Editing a nanobody against a HEAT repeat protein

The surface this nanobody covers is built from helices, with nonpolar side chains such as valine, alanine and methionine lying among charged ones. It belongs to a HEAT repeat domain-containing protein from Hyphomicrobiales, and the sequence used may be just one domain of it.

The target: MYIEKDALVGRCEPVSARVVRAAHLARQCVDQHQPDQVRAQAEAALTLLLDDPSPKVRMAMADVLSTSVHSPLHIVTALVADQPEVAGYILARSTLLNDADLIDRVAYGAPTMQVLIAARPHVSFAVSAAIAELGSNDAVD

The starting nanobody: QVQLVESGGGLVQAGGSLRLSCAASGFTVSMHGTYWYRQAPGKEREWVAAIFFFESFTEYADSVKGRFTISRDNAKNTVYLQMNSLKPEDTAVYYCYVPFGPGYWGQGTQVTVSA

Here is the predicted structure of the unmutated complex.
């Protein structure tokens, strides 16, 4: 039997299929009705997908993971350090980041990151103050 | 309370067009990725298109690339699926989906493409 084709199928998979799988795995990972083994396997697969070359694949998992308190912190931490289009999901929505993390991203991040953090449903006074202070510094003539 | 309501489905001849709408309430569509899925009779629900947080980023299943376009109107809090060059194999119930919370599905809208 020609075994090499089975081993190669995953590498040839188009971006569109990998996007769907990433979103599905992320959903499985955070779904507390799933067995522990299923959630652990999904987490392991997502950890590998952090290295997927397509930002759309990483965006798909970030979109799902940014909305759950059950998302693995190490994956959320890697996603928030990713390029802006991926990190923006985490910065705009994740409740796993504390005020210090958000303030660091305001201080270090591009203006689009500041806007995303300001758009969160709930922004603490400390984060609001940091946005006001650091954002106005960028607007100086 | 999050709610998604699809509309715009119907009967159309092959080669025709339809525009589906997914009207959202209870959240802001500009802040979340939105997905279209479809389910043909006797088949598993399959993904069709996605519009990401940054709306210039979209993705499509290979079977619909070049024919379908996903878009968003933030003022109406609505996501659209423009379906052109429809084929009988596009016949399905179409659902919109958002992944936050427990995951939210709309009720679906039937699209039927006659030969």
């Amino acid at each position: 039997m020609y075994i090499e084709k089975d081993a190669l199928v995953g590498r040839c998979e188009p971006v569109s299929a990998r996007v769907v799988r990433a979103a599905h795995l992320a959903r499985q990972c955070v779904d507390q009705h799933q067995p522990d083994q299923v959630r652990a396997q999904a987490e392991a697969a997502l950890t590998l997908l952090l290295d997927d070359p397509s930002p759309k694949v990483r965006m798909a998992m970030a979109d799902v993971l940014s909305t759950s308190v059950h998302s693995p912190l190490h994956i959320v931490t890697a996603l928030v350090a990713d390029q802006p289009e991926v990190a923006g999901y985490i910065l705009a929505r994740s409740t796993l980041l504390n005020d210090a993390d958000l303030i660091d991203r305001v201080a270090y991040g591009a203006p689009t990151m500041q806007v995303l953090i300001a758009a969160r449903p709930h922004v603490s006074f400390a984060v609001s103050a940091a946005i006001a202070e650091l954002g106005s510094n960028d607007a100086v003539d | 309370q999050v709610q998604l309501v699809e509309s715009g489905g119907g009967l159309v001849q092959a080669g025709g067009s339809l525009r589906l709408s997914c009207a959202a309430s209870g959240f802001t569509v500009s802040m979340h990725g939105t997905y279209w899925y479809r389910q043909a009779p006797g088949k598993e629900r399959e993904w069709v298109a996605a519009i990401f947080f940054f709306e210039s980023f979209t993705e499509y299943a290979d079977s619909v690339k070049g024919r379908f376009t996903i878009s968003r109107d933030n003022a109406k809090n609505t996501v659209y699926l423009q379906m052109n060059s429809l084929k009988p194999e596009d016949t399905a119930v179409y659902y919109c989906y958002v992944p936050f919370g427990p995951g939210y599905w709309g009720q679906g809208t039937q699209v039927t493409v006659s030969a």

Residues are numbered sequentially along each chain, with no antibody numbering scheme. All structures and outcomes here come from computation, and none from an assay.

At the outset, the binder's CDR1 loop meets the target's Asp63 and Arg93, CDR2 spreads several phenylalanines between the target's Val19 and Leu116, and CDR3 reaches the target's Arg27, Val64 and Thr67. Each candidate edits the current lead, the best design so far, and is compared with it.

Is a candidate with Pro99Thr, Phe100Arg and Pro102Arg predicted to bind more tightly than the starting design? No, more weakly. In the binder's CDR3, Pro99 rests on the target's Val64 and hydrogen bonds through its backbone to the target's Arg27, Phe100 lies on the target's Thr67, and Pro102 grazes that same arginine. The candidate has no reliable pose. Adding positive charge near an arginine could hurt, but the edits can't be judged separately.

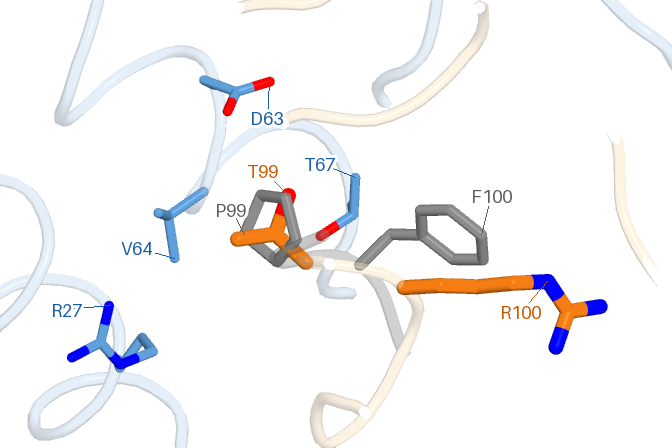
Pro99Thr and Phe100Arg beside the target's Arg27, Asp63, Val64 and Thr67, with old side chains gray, new ones orange and target residues blue. Throughout, dashed lines are the polar contacts of just the one model drawn; the text counts only contacts that most of the models share.

Would Glu55Arg make a stronger or weaker binder? Weaker, by prediction. The binder's Glu55, in CDR2, has no steady contact with the target, yet reversing its charge leaves the complex without a dependable pose. The contacts don't explain this one.

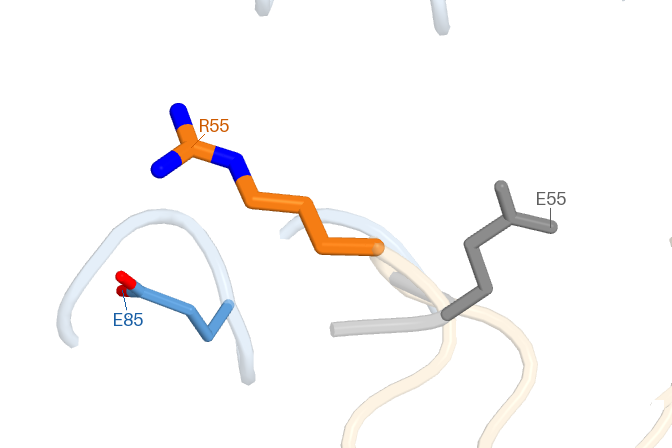
Glu55Arg with the target's Glu85.

What is the verdict on Phe52Tyr, Phe54Lys and Gly101Phe together? They are predicted to be detrimental. In the binder, Phe52 sits against the target's Val19, Lys56, Met59 and Ala60, Phe54 against the target's Glu85 and Leu116, and the backbone of Gly101 bonds to the target's Arg27. No convincing placement emerges afterward. The added hydroxyl, the charge or the bulk replacing glycine could each be responsible.

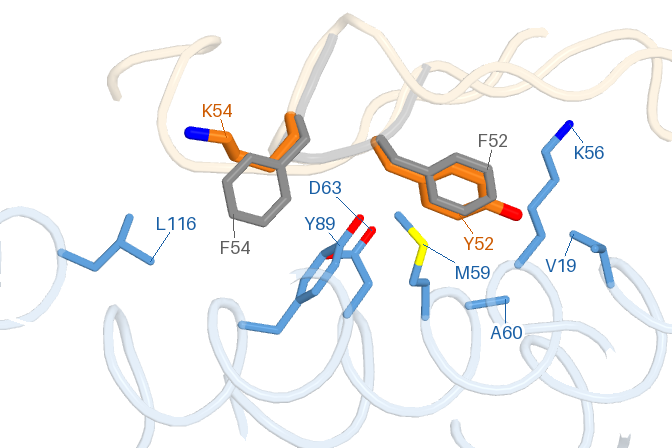
Phe52Tyr and Phe54Lys laid onto the earlier pose, near target residues including Val19, Met59, Ala60 and Leu116.

Do Met31Thr, Phe57Asp and Pro102Arg bring a gain, a loss or no change? A predicted loss, with the pose uncertain. The binder's Met31 bonds to the target's Arg93 through its backbone, which threonine could also do, and the binder's Pro102 is peripheral. The binder's Phe57 covers the target's Lys56, Met59 and Glu85, so aspartate would remove a broad ring and put one acid near another. That makes it a plausible culprit, though an unproven one.

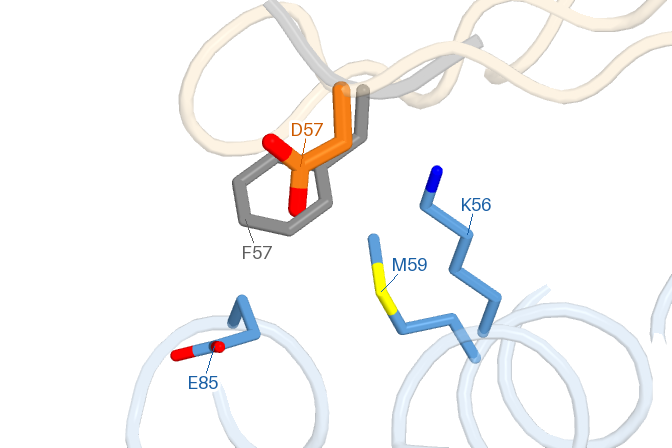
Phe57Asp with the target's Lys56, Met59 and Glu85.

Is Phe52Asp alone expected to tighten binding? No, it is expected to weaken it. The binder's ring at 52 fits a largely nonpolar patch formed by the target's Val19, Met59, Ala60 and Lys56. Aspartate is shorter and costly to pull out of water, which may be why no settled pose appears despite the nearby lysine.

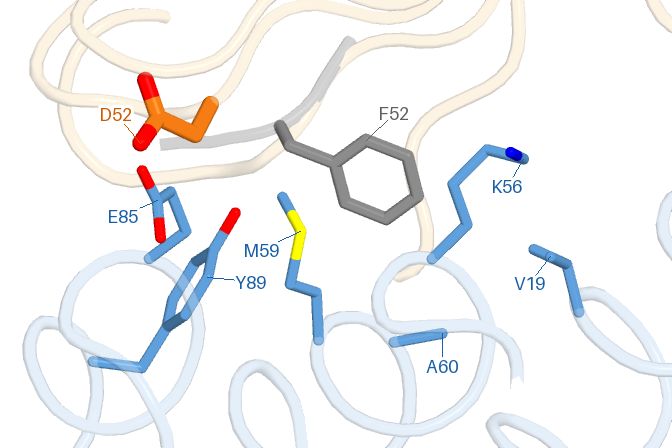
Phe52Asp among target residues including Val19, Lys56, Met59 and Ala60.

Would Phe52Gln leave the binder stronger or weaker? The prediction is weaker. Glutamine is longer than aspartate and uncharged, but it too yields no trustworthy pose on that patch. Charge alone therefore seems not to be the problem, and losing the nonpolar ring is the likelier cause.

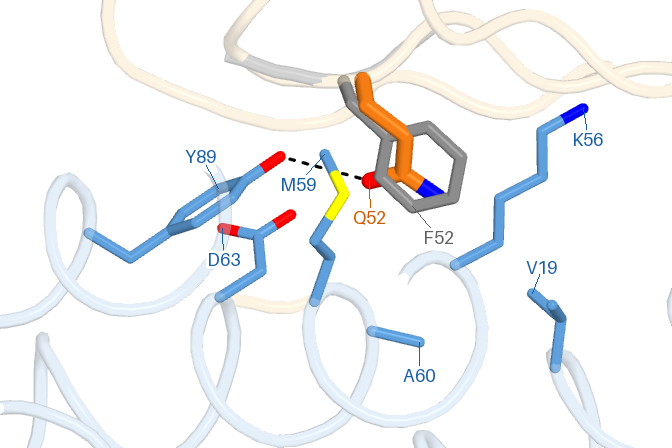
Phe52Gln among target residues including Val19, Lys56, Met59 and Ala60.

How should we judge Pro99Tyr? As highly beneficial to predicted binding. The backbone bond from the binder's Pro99 to the target's Arg27 goes, but tyrosine lies against that arginine and the target's Ala23 while keeping contact with the target's Val64. A broad ring suits both small nonpolar side chains and arginine's flat face, which probably accounts for the improvement.

The rest of the binder shifts too. Its His32 leaves the target's Arg93 for Thr67, its Tyr35 settles on the target's Ala23, and its Phe52 trades the target's Lys56 for Asp63. This candidate becomes the current lead.

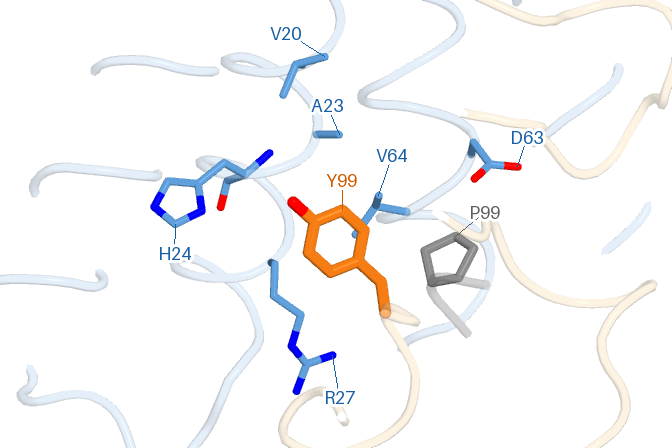
Pro99Tyr with target residues including Ala23, Arg27 and Val64.

Is it gain, loss or no change for Tyr35Met, Phe52Arg and Tyr99Arg? A large computed loss. These edits strip the binder of the rings touching the target's Ala23 (from 35), Val19, Ala60 and Asp63 (from 52), and Ala23, Arg27 and Val64 (from 99). No credible pose remains. Arginine seems a poor match for either of the latter two sites, but the blame can't be divided.

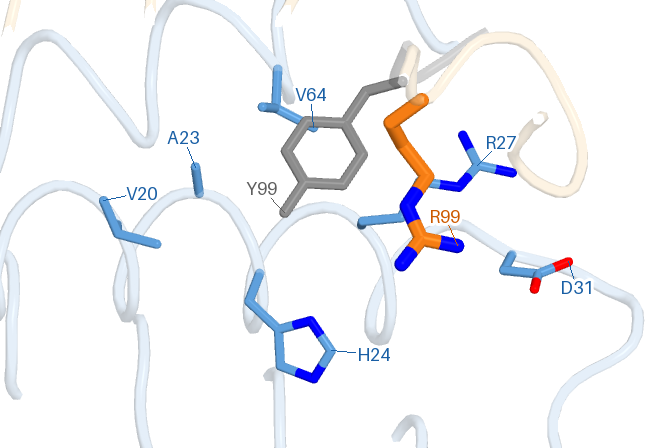
Tyr99Arg laid onto the earlier pose, near target residues including Ala23, Arg27 and Val64.

Does Gly33Asn bind more tightly than the current lead in the prediction? Yes, it does. The binder's Gly33, in CDR1, only brushes the target's Asp63. Asparagine nestles against the target's Asp63 and Tyr89, bonding to the first through its backbone and also hydrogen bonding to the second. A small amide seems well suited to filling this polar gap.

Nearby, the binder's His32 returns from the target's Thr67 to Arg93, and its Phe52 regains the target's Lys56. The binder's Met31 and Tyr35 lose their packing on the target's Arg93 and Ala23, respectively. Asn33 joins Tyr99 in the current lead.

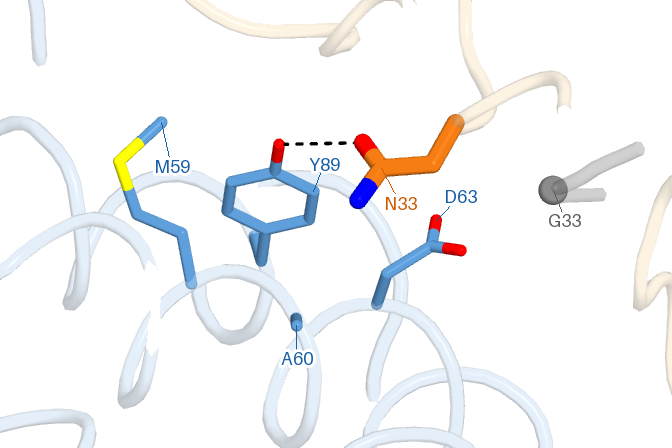
Gly33Asn with the target's Met59, Ala60, Asp63 and Tyr89.

Would you call the binder stronger or weaker with Tyr99Glu? Much weaker, as modelled. The binder's tyrosine lies on the target's Arg27 and Val64. Glutamate forms a salt bridge to that arginine and still touches the valine, but also presses against the target's Asp63. The bridge apparently can't repay the lost ring and the meeting of two acids. Elsewhere, the binder's Phe54 picks up the target's Pro84, while its Phe53 loses the target's Ala92.

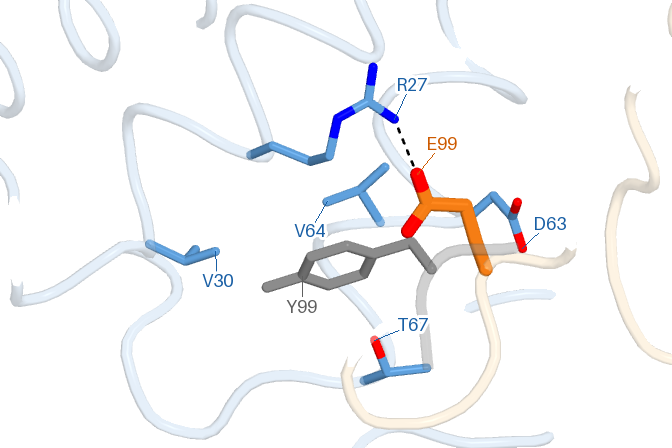
Tyr99Glu with target residues including Arg27, Asp63 and Val64.

What is the verdict on Glu55Arg, this time in the current lead? Neutral for predicted binding, so it is not kept. Where the binder's glutamate has no lasting contact, arginine now reaches the target's Glu85 and forms a salt bridge. Such pairs often add little when water competes for both charges. The same edit hurts the starting design, so its effect seems to depend on the rest of the binder.

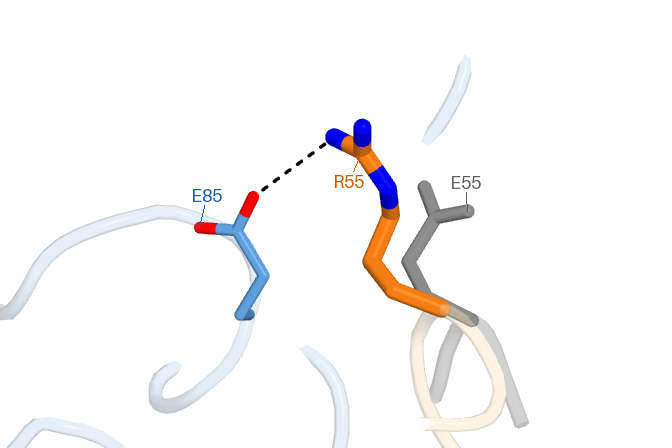
Glu55Arg with the target's Glu85.

Does Phe52Thr amount to a gain, a loss or neither? A large predicted loss. The binder's phenylalanine spans the target's Val19, Lys56 and Met59, and with threonine the complex has no well-defined pose. This short, partly polar side chain probably can't cover the patch, in keeping with the aspartate and glutamine results.

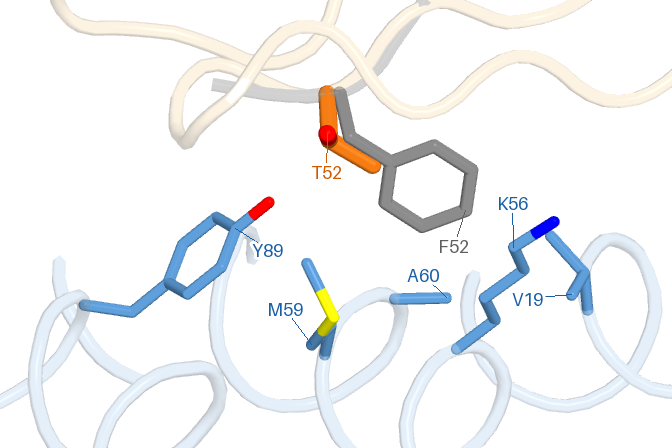
Phe52Thr laid onto the earlier pose, near target residues including Val19, Lys56 and Met59.

Are Tyr35Phe, Phe57Ile and Glu59Arg predicted to improve the grip? No, they leave it far weaker. In the binder, Tyr35 now only skims the target, Phe57 lies on the target's Lys56 and Met59, and Glu59 touches the target's Ser16 and forms a salt bridge with that lysine. The candidate's placement is unreliable. Arginine at 59 could turn attraction into repulsion, although the other edits may contribute.

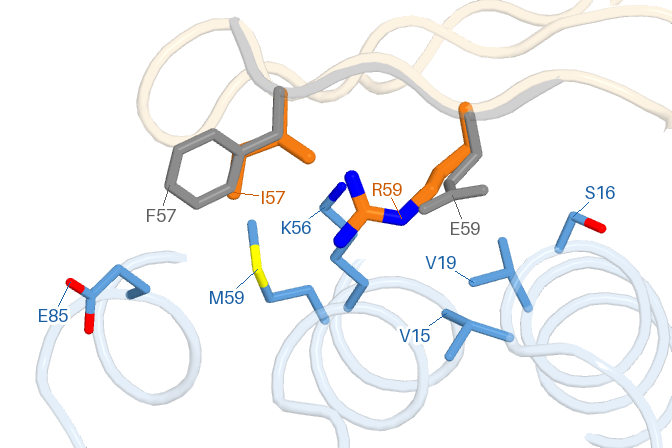
Glu59Arg and Phe57Ile laid onto the earlier pose, near target residues including Ser16, Lys56 and Met59.

Stronger or weaker with Phe54Leu? Neither; predicted binding is comparable. Leucine keeps the ring's contacts with the target's Glu85, Tyr89 and Leu116 and adds the target's Gly88, while the binder's Glu55 comes to touch the target's Glu85. An aromatic side chain appears unnecessary here, but the current lead stays as it is.

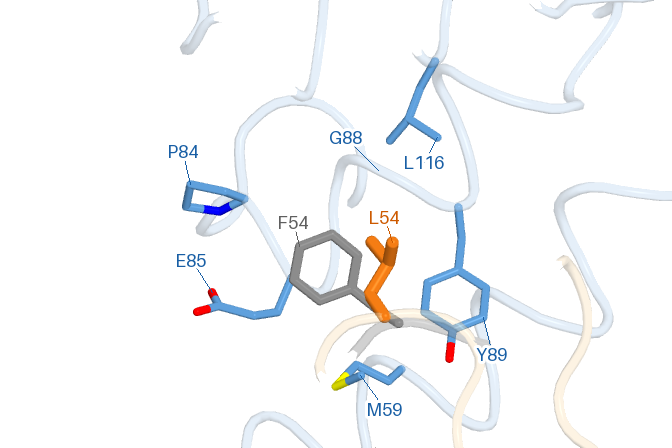
Phe54Leu with target residues including Glu85, Gly88, Tyr89 and Leu116.

What should we make of His32Phe, Phe100Asn and Gly103Asp? Together they are predicted to be beneficial. At the binder's position 32, phenylalanine keeps histidine's packing on the target's Arg93 but gives up the hydrogen bond. The binder's positions 100 and 103 go from no steady contact to light touches on the target's Thr67 and Arg27, respectively, and its Phe57 regains the target's Glu85.

A ring against one arginine and an acid near another both make chemical sense, but these modest changes don't reveal which edit helps. All three are carried into the current lead.

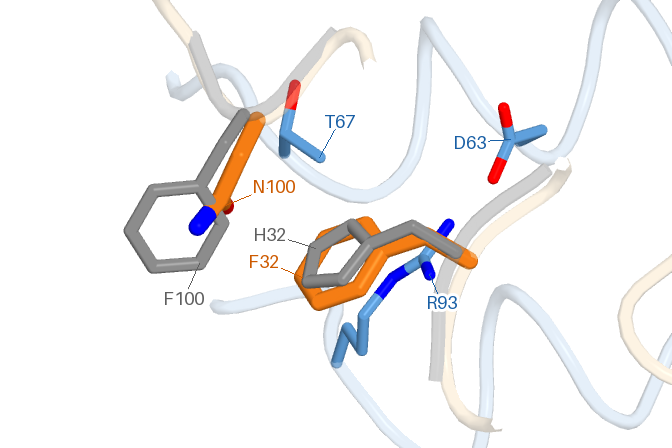
His32Phe and Phe100Asn with the target's Asp63, Thr67 and Arg93.

Gain, loss or no change from Phe54Ala? Essentially no predicted change. In this lead the binder's Phe54 rests on the target's Met59 and Glu85, and alanine hardly reaches either. As with leucine, the ring seems dispensable, a reminder that a contact need not contribute much. The edit is not adopted.

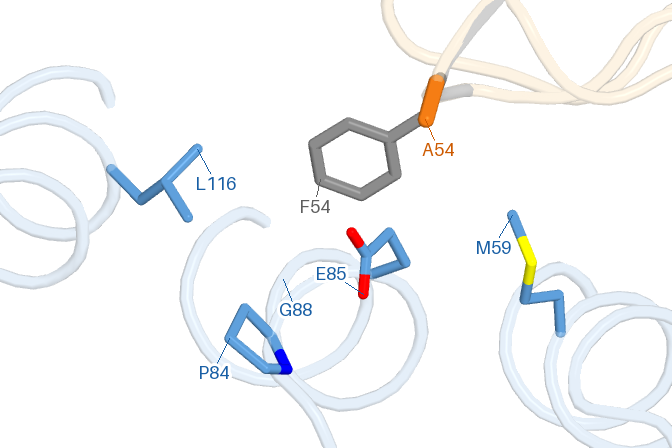
Phe54Ala with target residues including Met59 and Glu85.

The best design overall carries His32Phe, Gly33Asn, Pro99Tyr, Phe100Asn and Gly103Asp. It is predicted to bind far better than the starting nanobody, and its interface is modelled with confidence.

Its sequence: QVQLVESGGGLVQAGGSLRLSCAASGFTVSMFNTYWYRQAPGKEREWVAAIFFFESFTEYADSVKGRFTISRDNAKNTVYLQMNSLKPEDTAVYYCYVYNGPDYWGQGTQVTVSA

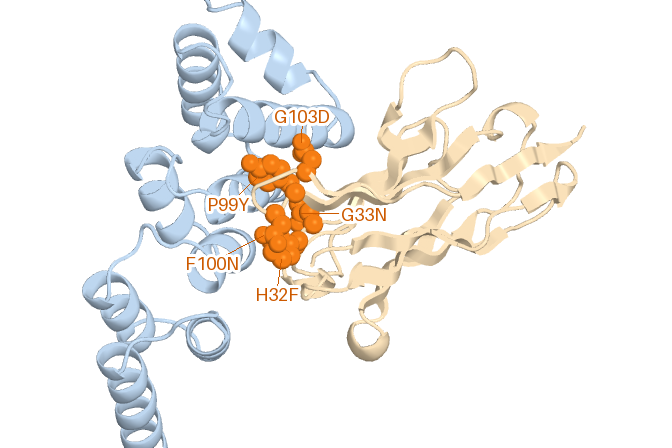
The final complex, with the target pale blue, the binder pale orange and the side chains that differ from the start as orange spheres.

So what does this target want? The predictions favor phenylalanine at binder position 52, over the target's Val19, Lys56 and Met59, and tyrosine at binder position 99, against the target's Arg27 and Val64. They also favor asparagine at binder position 33, hydrogen bonding with the target's Asp63 and Tyr89. The binder's Phe32, Asn100 and Asp103 are supported only as a set.

Around these, the modelled interface pairs the binder's Trp47 with the target's Ser16 and Val20, its Phe53 with the target's Tyr89, Ala92 and Leu116, and its Tyr97 with the target's Arg27. The binder's Phe57 and Glu59 both engage the target's Lys56. Keeping all of these is prudent, though none is tested alone. Binder position 54 tolerates smaller nonpolar residues, and arginine at 55 offers no advantage.

Above all, the predictions argue against small or polar replacements at binder position 52, and against giving up the ring at 99 for a salt bridge.